How do you get a nanobody to grip a patch where exposed hydrophobic side chains sit among charges of both signs? On this target, an Rrf2 family transcriptional regulator, a binder has to cover those side chains while accommodating the charged groups and backbone around them. All structures and outcomes here are computed, and none has been tested experimentally.

The target: MASFFSKKCEYGLQAVIYLASKQENRLCSAKEISEELNIPKEFISKILQDLTDKGIIFSRKGRDGGFKLAINADEIKLIDIIKAVDGLDIFKRCILGFHNCKNFKKCFLQDEWQNILNQTYNMLSNETVGNFRERIYHT

The starting nanobody: DVQLQESGGGLVQAGGSLRLSCAASGSISSLDAIGWWRQAPGKEREFVARISRDGSTALADSVKGRFTISIDSAENTLALQMNRLKPEDTAVYYCFAVDDSSYWGQGTQVTVSS

This is the structural model for those sequences.
Amino acid sequence: MASFFSKKCEYGLQAVIYLASKQENRLCSAKEISEELNIPKEFISKILQDLTDKGIIFSRKGRDGGFKLAINADEIKLIDIIKAVDGLDIFKRCILGFHNCKNFKKCFLQDEWQNILNQTYNMLSNETVGNFRERIYHT
Amino acid sequence: DVQLQESGGGLVQAGGSLRLSCAASGSISSLDAIGWWRQAPGKEREFVARISRDGSTALADSVKGRFTISIDSAENTLALQMNRLKPEDTAVYYCFAVDDSSYWGQGTQVTVSS
Repeated sequence: MASFFSKKCEYGLQAVIYLASKQENRLCSAKEISEELNIPKEFISKILQDLTDKGIIFSRKGRDGGFKLAINADEIKLIDIIKAVDGLDIFKRCILGFHNCKNFKKCFLQDEWQNILNQTYNMLSNETVGNFRERIYHT
Repeated sequence: DVQLQESGGGLVQAGGSLRLSCAASGSISSLDAIGWWRQAPGKEREFVARISRDGSTALADSVKGRFTISIDSAENTLALQMNRLKPEDTAVYYCFAVDDSSYWGQGTQVTVSS
């Protein structure tokens, strides 16, 4: 079964959670993030720029530069990251993959699928990076 | 440690202008960045604009060309000039600041009527 999230979205989530694990919100280079998460540097660099453009992370140029959270981890919802990297169209996708589901206007399957997508959206809207980080890296 | 207080919100007709201010309790020059987020009813919050310590600015695509962010060093205040306002700009606008931590104001309501 294919992943619900794109690879770009998965890596964006991982990058933000990684940055959230750093003491005192220190700056991390794209090279560090690439190596620690085993993500190609050119791919993670583009994702980090998208997150910076949307205000989720802050970037500083120069020798001592890098990336860090621009918002406290306890205030970053998982849905914020998904929106920043991929947008929210995934929560409106046709279950059967047709780009014109209007041809199946009376399709009960699509109505039930939309309910599941709405519940998934709500779950991600209520979960924060800080809470999720604690569950993954908790001692 | 840094306290932020927004002002300048209100009701304005579409096409109009409004200027928001944010007063900071400490020197703005000591922050990594200071800026604005907004939240419309029933929606997730949205980045609007930021100005960094090095003077560089970032604005969301939805407000580029209409909003201008600036700092008044003499008054130690952040400003957001909002021109050609649309009903879609209706939201609570929050001042935020970043150094080793993040800080938020309590928000100011902006309402744009059609």

Numbering runs sequentially along each chain, without an antibody scheme. In the starting model, the binder's CDR1 lies against target Phe58, its CDR3 follows target Lys68 to Asn72, and its framework Trp37 and Phe47 cover the area around target Gly55. Each round edits the baseline, meaning the best design so far.

Round 1 is S30D, and under it predicted affinity holds steady. Neither serine nor aspartate at this CDR1 position keeps contact with the target, which probably explains the indifference. Elsewhere, binder Phe47 picks up target Asp53, while contacts with target Phe58, Lys68 and Glu75 drop away. The baseline keeps Ser30.

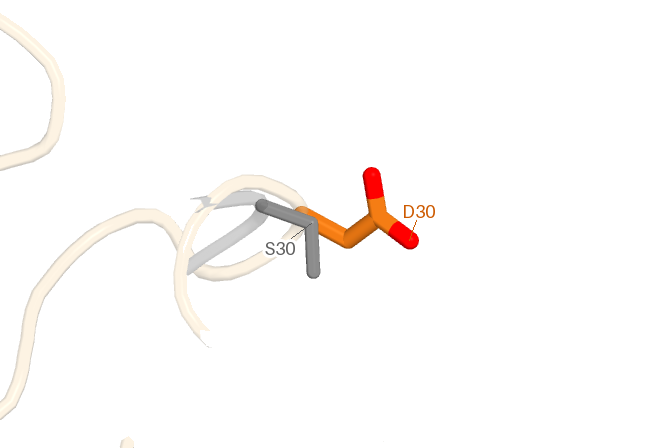
S30D, with no target residue near enough to draw; close-ups show the old side chain in gray, the new in orange and target residues in blue. Each close-up shows one of several predicted models, with close polar atoms joined by dashes; some don't hold up in repeat predictions, and the text doesn't count them.

Round 2 is D32L, and this variant is predicted to bind less tightly than the baseline. Asp32 in CDR1 rests against target Phe58 and forms salt bridges with target Arg60 and Lys68. With leucine, the binder cannot be placed reliably. Leucine might suit the aromatic ring, but it offers the positive charges nothing, so the carboxylate is probably what matters. Asp32 stays.

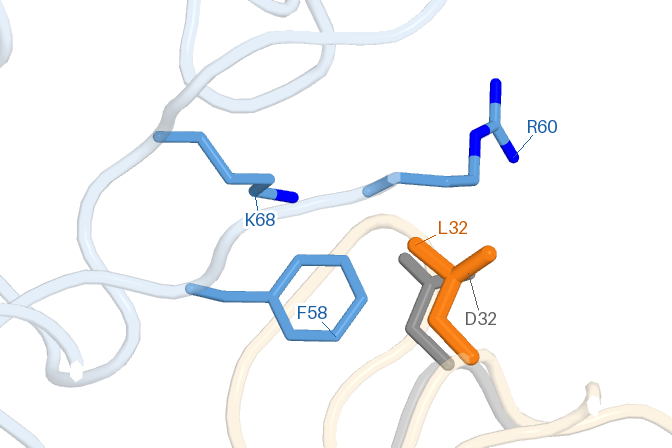
D32L with target Phe58, Arg60 and Lys68.

Round 3 is A33K, and predicted affinity is reduced. The small methyl group of Ala33, also in CDR1, sits against target Phe58, and the lysine variant has no dependable pose. A long, charged side chain plausibly crowds this nonpolar contact. Ala33 stays.

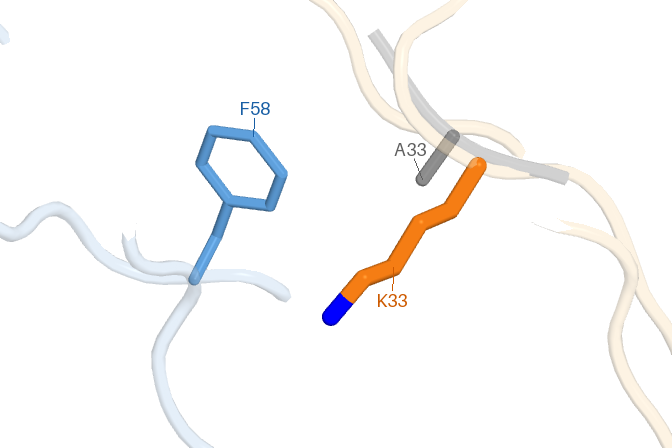
A33K with target Phe58.

Round 4 is R50A, with which the binder is expected to bind less tightly. Arg50 in CDR2 only grazes target Thr52, Gly55, Ile57 and Phe58, yet trimming it leaves the binding mode uncertain. Such light contacts do not explain the loss by themselves. Arg50 stays.

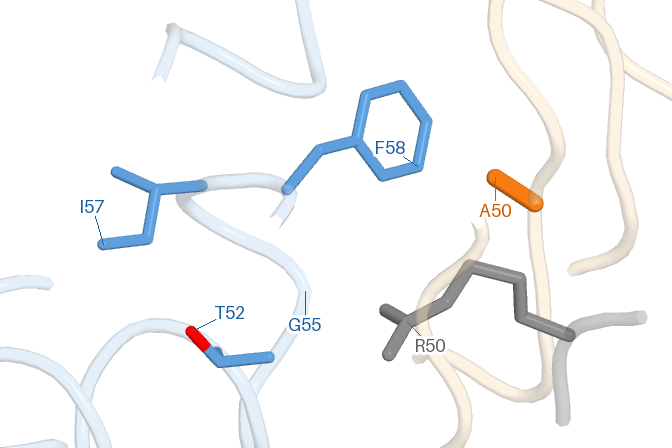
R50A with target Thr52, Gly55, Ile57 and Phe58.

Round 5 is S52M, which is predicted to be detrimental to binding. The binder's Ser52 in CDR2 just brushes target Phe58. Methionine often pairs well with an aromatic ring, but here no convincing complex emerges, perhaps because the gap is too narrow. Ser52 stays.

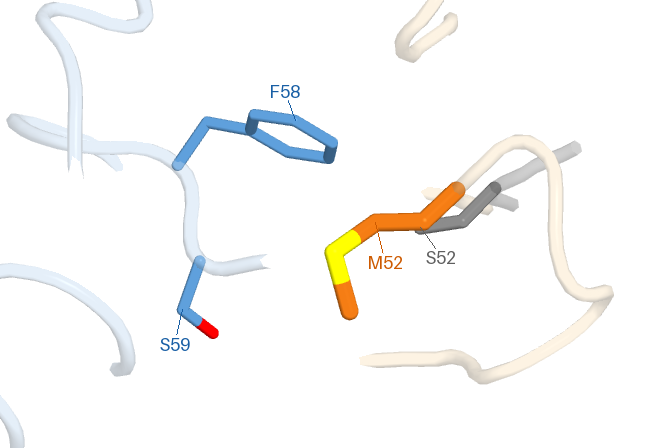
S52M with target Phe58 and Ser59.

Round 6 is S102L, and under it predicted affinity goes down. Ser102 in CDR3 lies against target Ile71 and hydrogen-bonds to the backbone of target Asn72. Leucine gives no trustworthy pose. It adds bulk and removes the hydroxyl, and either could spoil a close approach to the target's main chain. Ser102 stays.

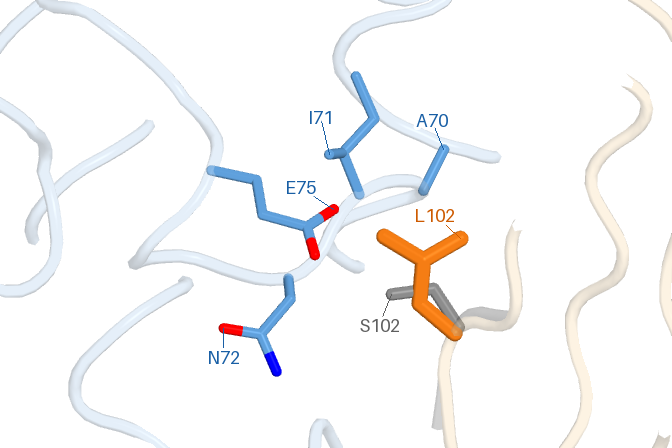
S102L, laid onto the earlier design's pose, with target Ala70, Ile71, Asn72 and Glu75.

Round 7 is R50L, and the modelled complex is weaker than the baseline's. Arginine's light contacts with target Thr52 and its neighbours again give way to an uncertain pose. Since leucine fails as alanine does, hydrophobic bulk seems no substitute for a long, polar side chain. The edit is dropped.

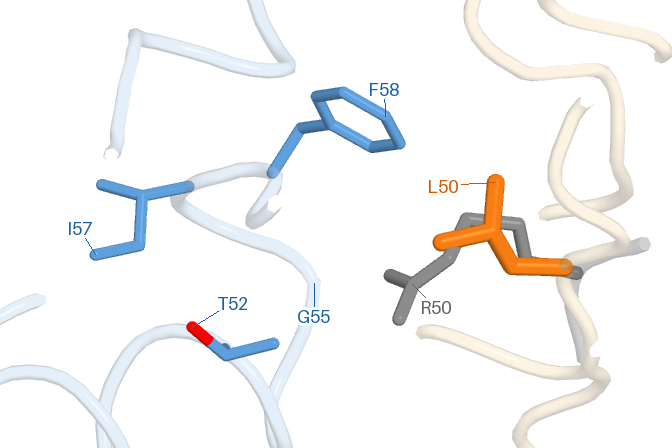
R50L with target Thr52, Gly55, Ile57 and Phe58.

Round 8 is A58L, and predicted affinity is improved. The binder's Ala58 in CDR2 has no lasting target contact, whereas leucine reaches the helix at target Asp53. Even a charged residue offers some nonpolar surface, and leucine probably fills empty space against it. Binder Arg50 also gains a hydrogen bond to the backbone of target Ile57. The A58L variant becomes the baseline.

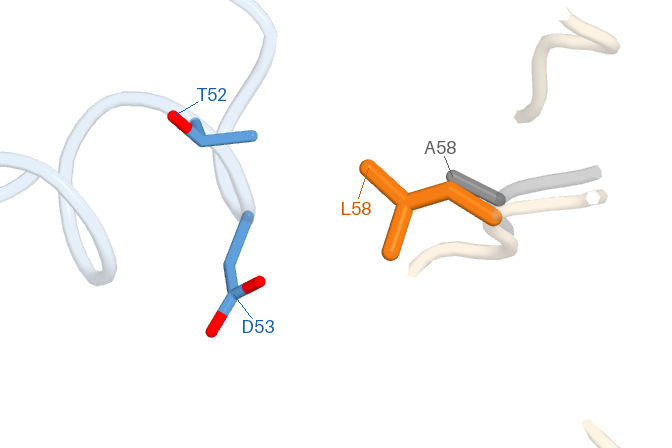
A58L with target Thr52 and Asp53.

Round 9 is R50G, with which the binder is expected to bind far less tightly. In this baseline, Arg50 hydrogen-bonds to the backbone of target Thr52 and Ile57. Glycine has no side chain to span that distance, and the pose becomes unreliable. Those bonds suggest why the alanine and leucine variants also suffer. Arg50 stays.

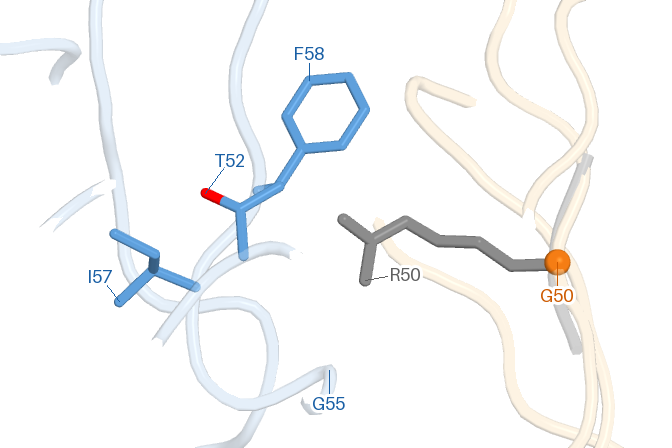
R50G, laid onto the earlier design's pose, with target Thr52, Gly55, Ile57 and Phe58.

Round 10 is D54Q, and its predicted effect on binding is detrimental. The binder's Asp54 in CDR2 makes glancing contact with target Lys61, which glutamine does not maintain. The salt bridge from binder Asp32 to target Arg60 also disappears. Negative charge probably helps hold this edge of the binder beside the target's basic stretch. Asp54 stays.

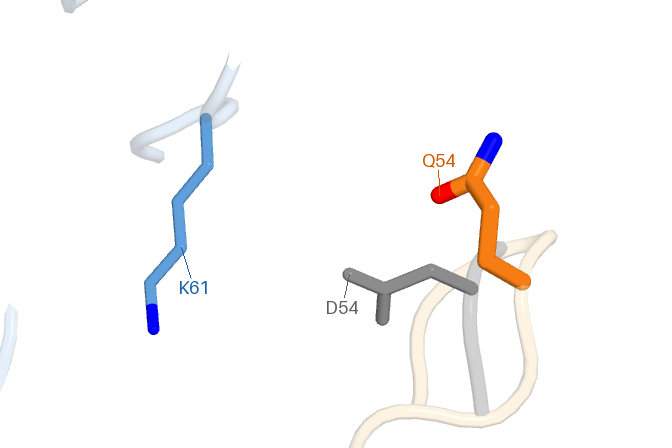
D54Q with target Lys61.

Round 11 is S52Y, and under it predicted affinity falls sharply. Serine sits at the fringe of target Phe58, and with tyrosine the binder finds no well-defined placement. Together with the methionine result, this suggests too little room for a large side chain, aromatic or not. The edit is dropped.

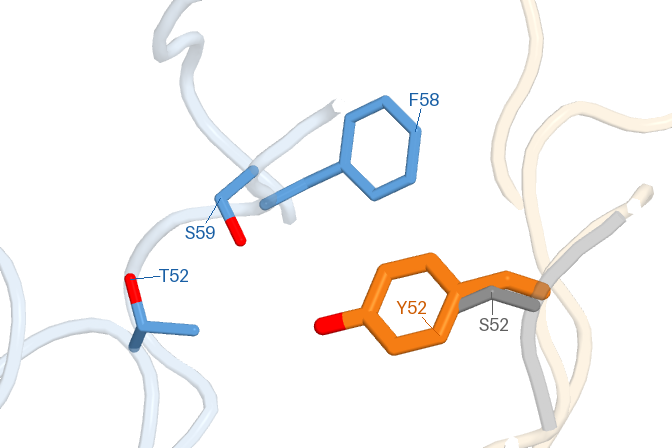
S52Y with target Thr52, Phe58 and Ser59.

Round 12 is S52M again, now alongside binder Leu58, and this variant is predicted to bind much less tightly than the baseline. Replacing serine's slight contact with target Phe58 once more leaves the pose in doubt. The apparent size limit holds in both backgrounds, and Ser52 stays.

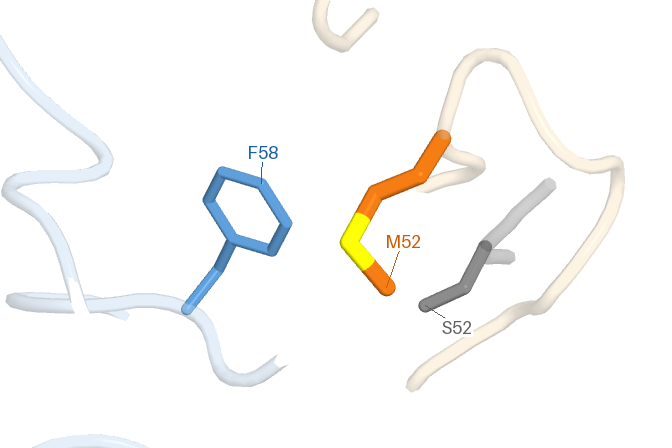
S52M with target Phe58.

Round 13 is R50K, and predicted affinity is greatly reduced. Lysine preserves the positive charge but yields no reliable complex. Arginine's longer reach and flat guanidinium, which donates hydrogen bonds in several directions, may be needed to engage the backbone of target Thr52 and Ile57. That would fit every replacement tried here. Arg50 stays.

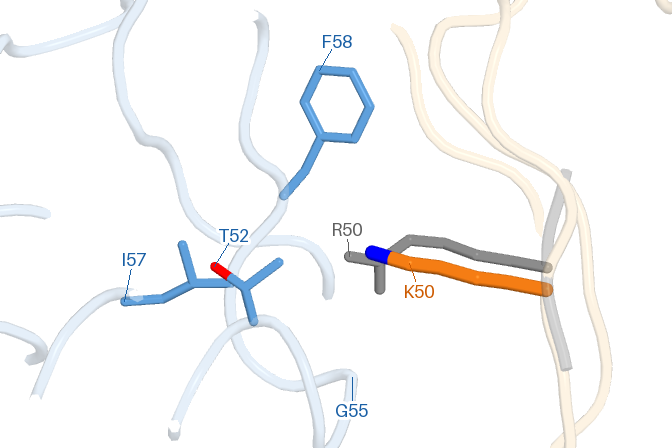
R50K with target Thr52, Gly55, Ile57 and Phe58.

Round 14 is D100Q, with which the binder is expected to bind far more tightly. At this CDR3 position, both aspartate and glutamine only skim target Glu24, Asn25 and Lys68. The new contacts are next door: binder Ser101 hydrogen-bonds to target Asn72, and Ser102 adds a bond to it through its own backbone, although binder Arg50 loses its bond to target Thr52. One reading is that removing a negative charge near Glu24 lets the loop settle. D100Q joins A58L in the baseline.

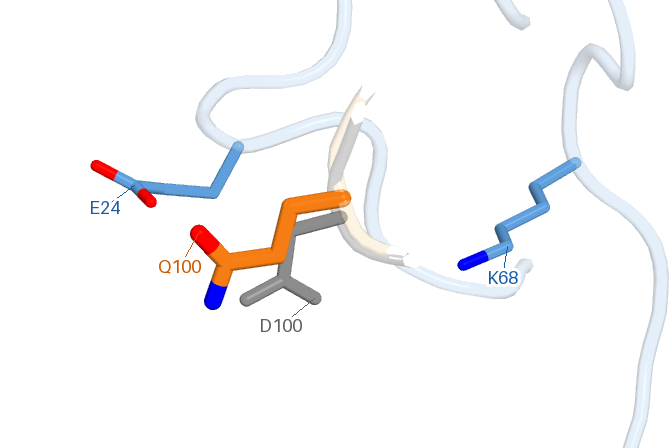
D100Q with target Glu24 and Lys68.

Round 15 is S102R, which is predicted to be strongly detrimental to binding. Arginine touches target Asn25 and the stretch from Leu69 to Asn72, hydrogen-bonding to Asn25, Asn72 and the Ile71 backbone. However, serine's backbone-mediated bonds with Asn72 vanish, as does the bond from binder Ser101. Binder Arg45 also trades its backbone bond to target Glu75 for a salt bridge. As with leucine, bulk probably disturbs a close fit, and broader contact does not compensate. Ser102 stays.

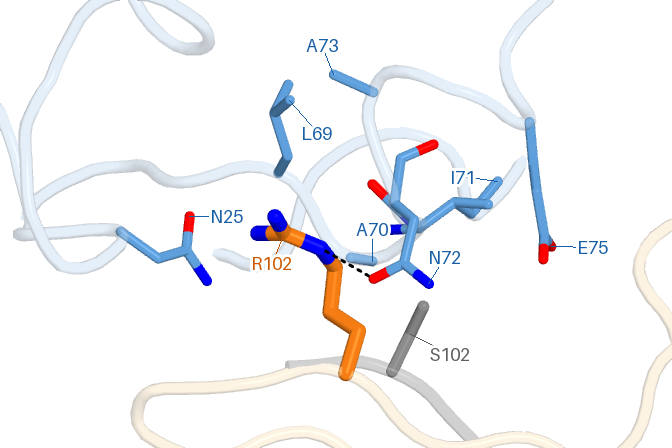
S102R with target Asn25, Leu69 through Ala73, and Glu75.

Round 16 is D99A, and under it predicted affinity goes up. This CDR3 residue hydrogen-bonds to target Lys68 through its own backbone, so alanine keeps the bond. Binder Val98 now also contacts target Phe58, and binder Gln100 settles against target Glu24. The carboxylate seems dispensable, and removing it may let the loop sit closer. D99A is carried forward.

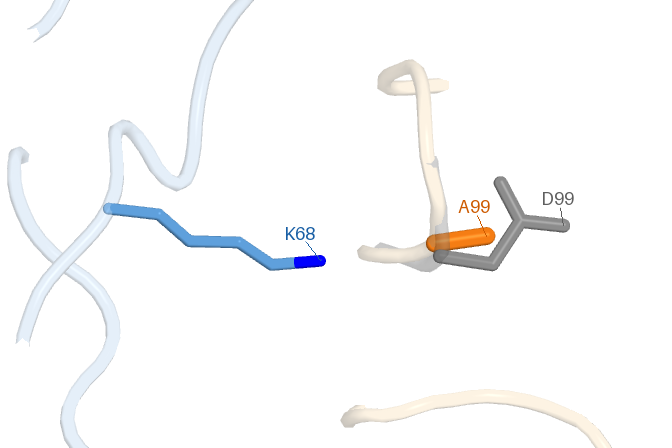
D99A with target Lys68.

The best design combines A58L, D99A and D100Q. It has a confidently modelled interface and is predicted to bind far better than the start.

Its sequence: DVQLQESGGGLVQAGGSLRLSCAASGSISSLDAIGWWRQAPGKEREFVARISRDGSTLLADSVKGRFTISIDSAENTLALQMNRLKPEDTAVYYCFAVAQSSYWGQGTQVTVSS

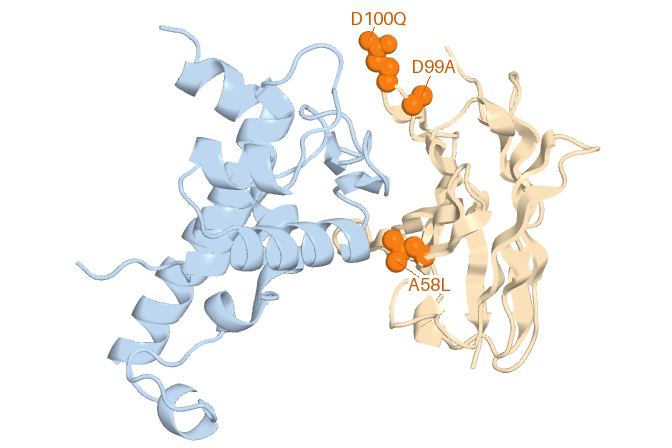
The whole final complex, with the target pale blue, the binder pale orange and side chains that differ from the start as orange spheres.

So what does this target want? Around its Phe58, the predictions favor compact binder residues (Ala33, Ser52 and Val98), with Asp32 pairing with target Arg60 and Lys68, and Asp54 near target Lys61. They favor arginine specifically at binder position 50, reaching the target's Ile57 backbone, and leucine at binder position 58, against target Thr52 and Asp53.

In CDR3, they favor neutral residues at 99 and 100, followed by serines that hydrogen-bond to target Asn72. Framework Trp37 and Phe47 cover the area around target Gly55, while Arg45 and Trp104 bond to target Glu75, though none of these was varied. The modelled results argue against enlarging binder positions 33, 52 or 102, replacing Arg50, or neutralizing Asp32 or Asp54.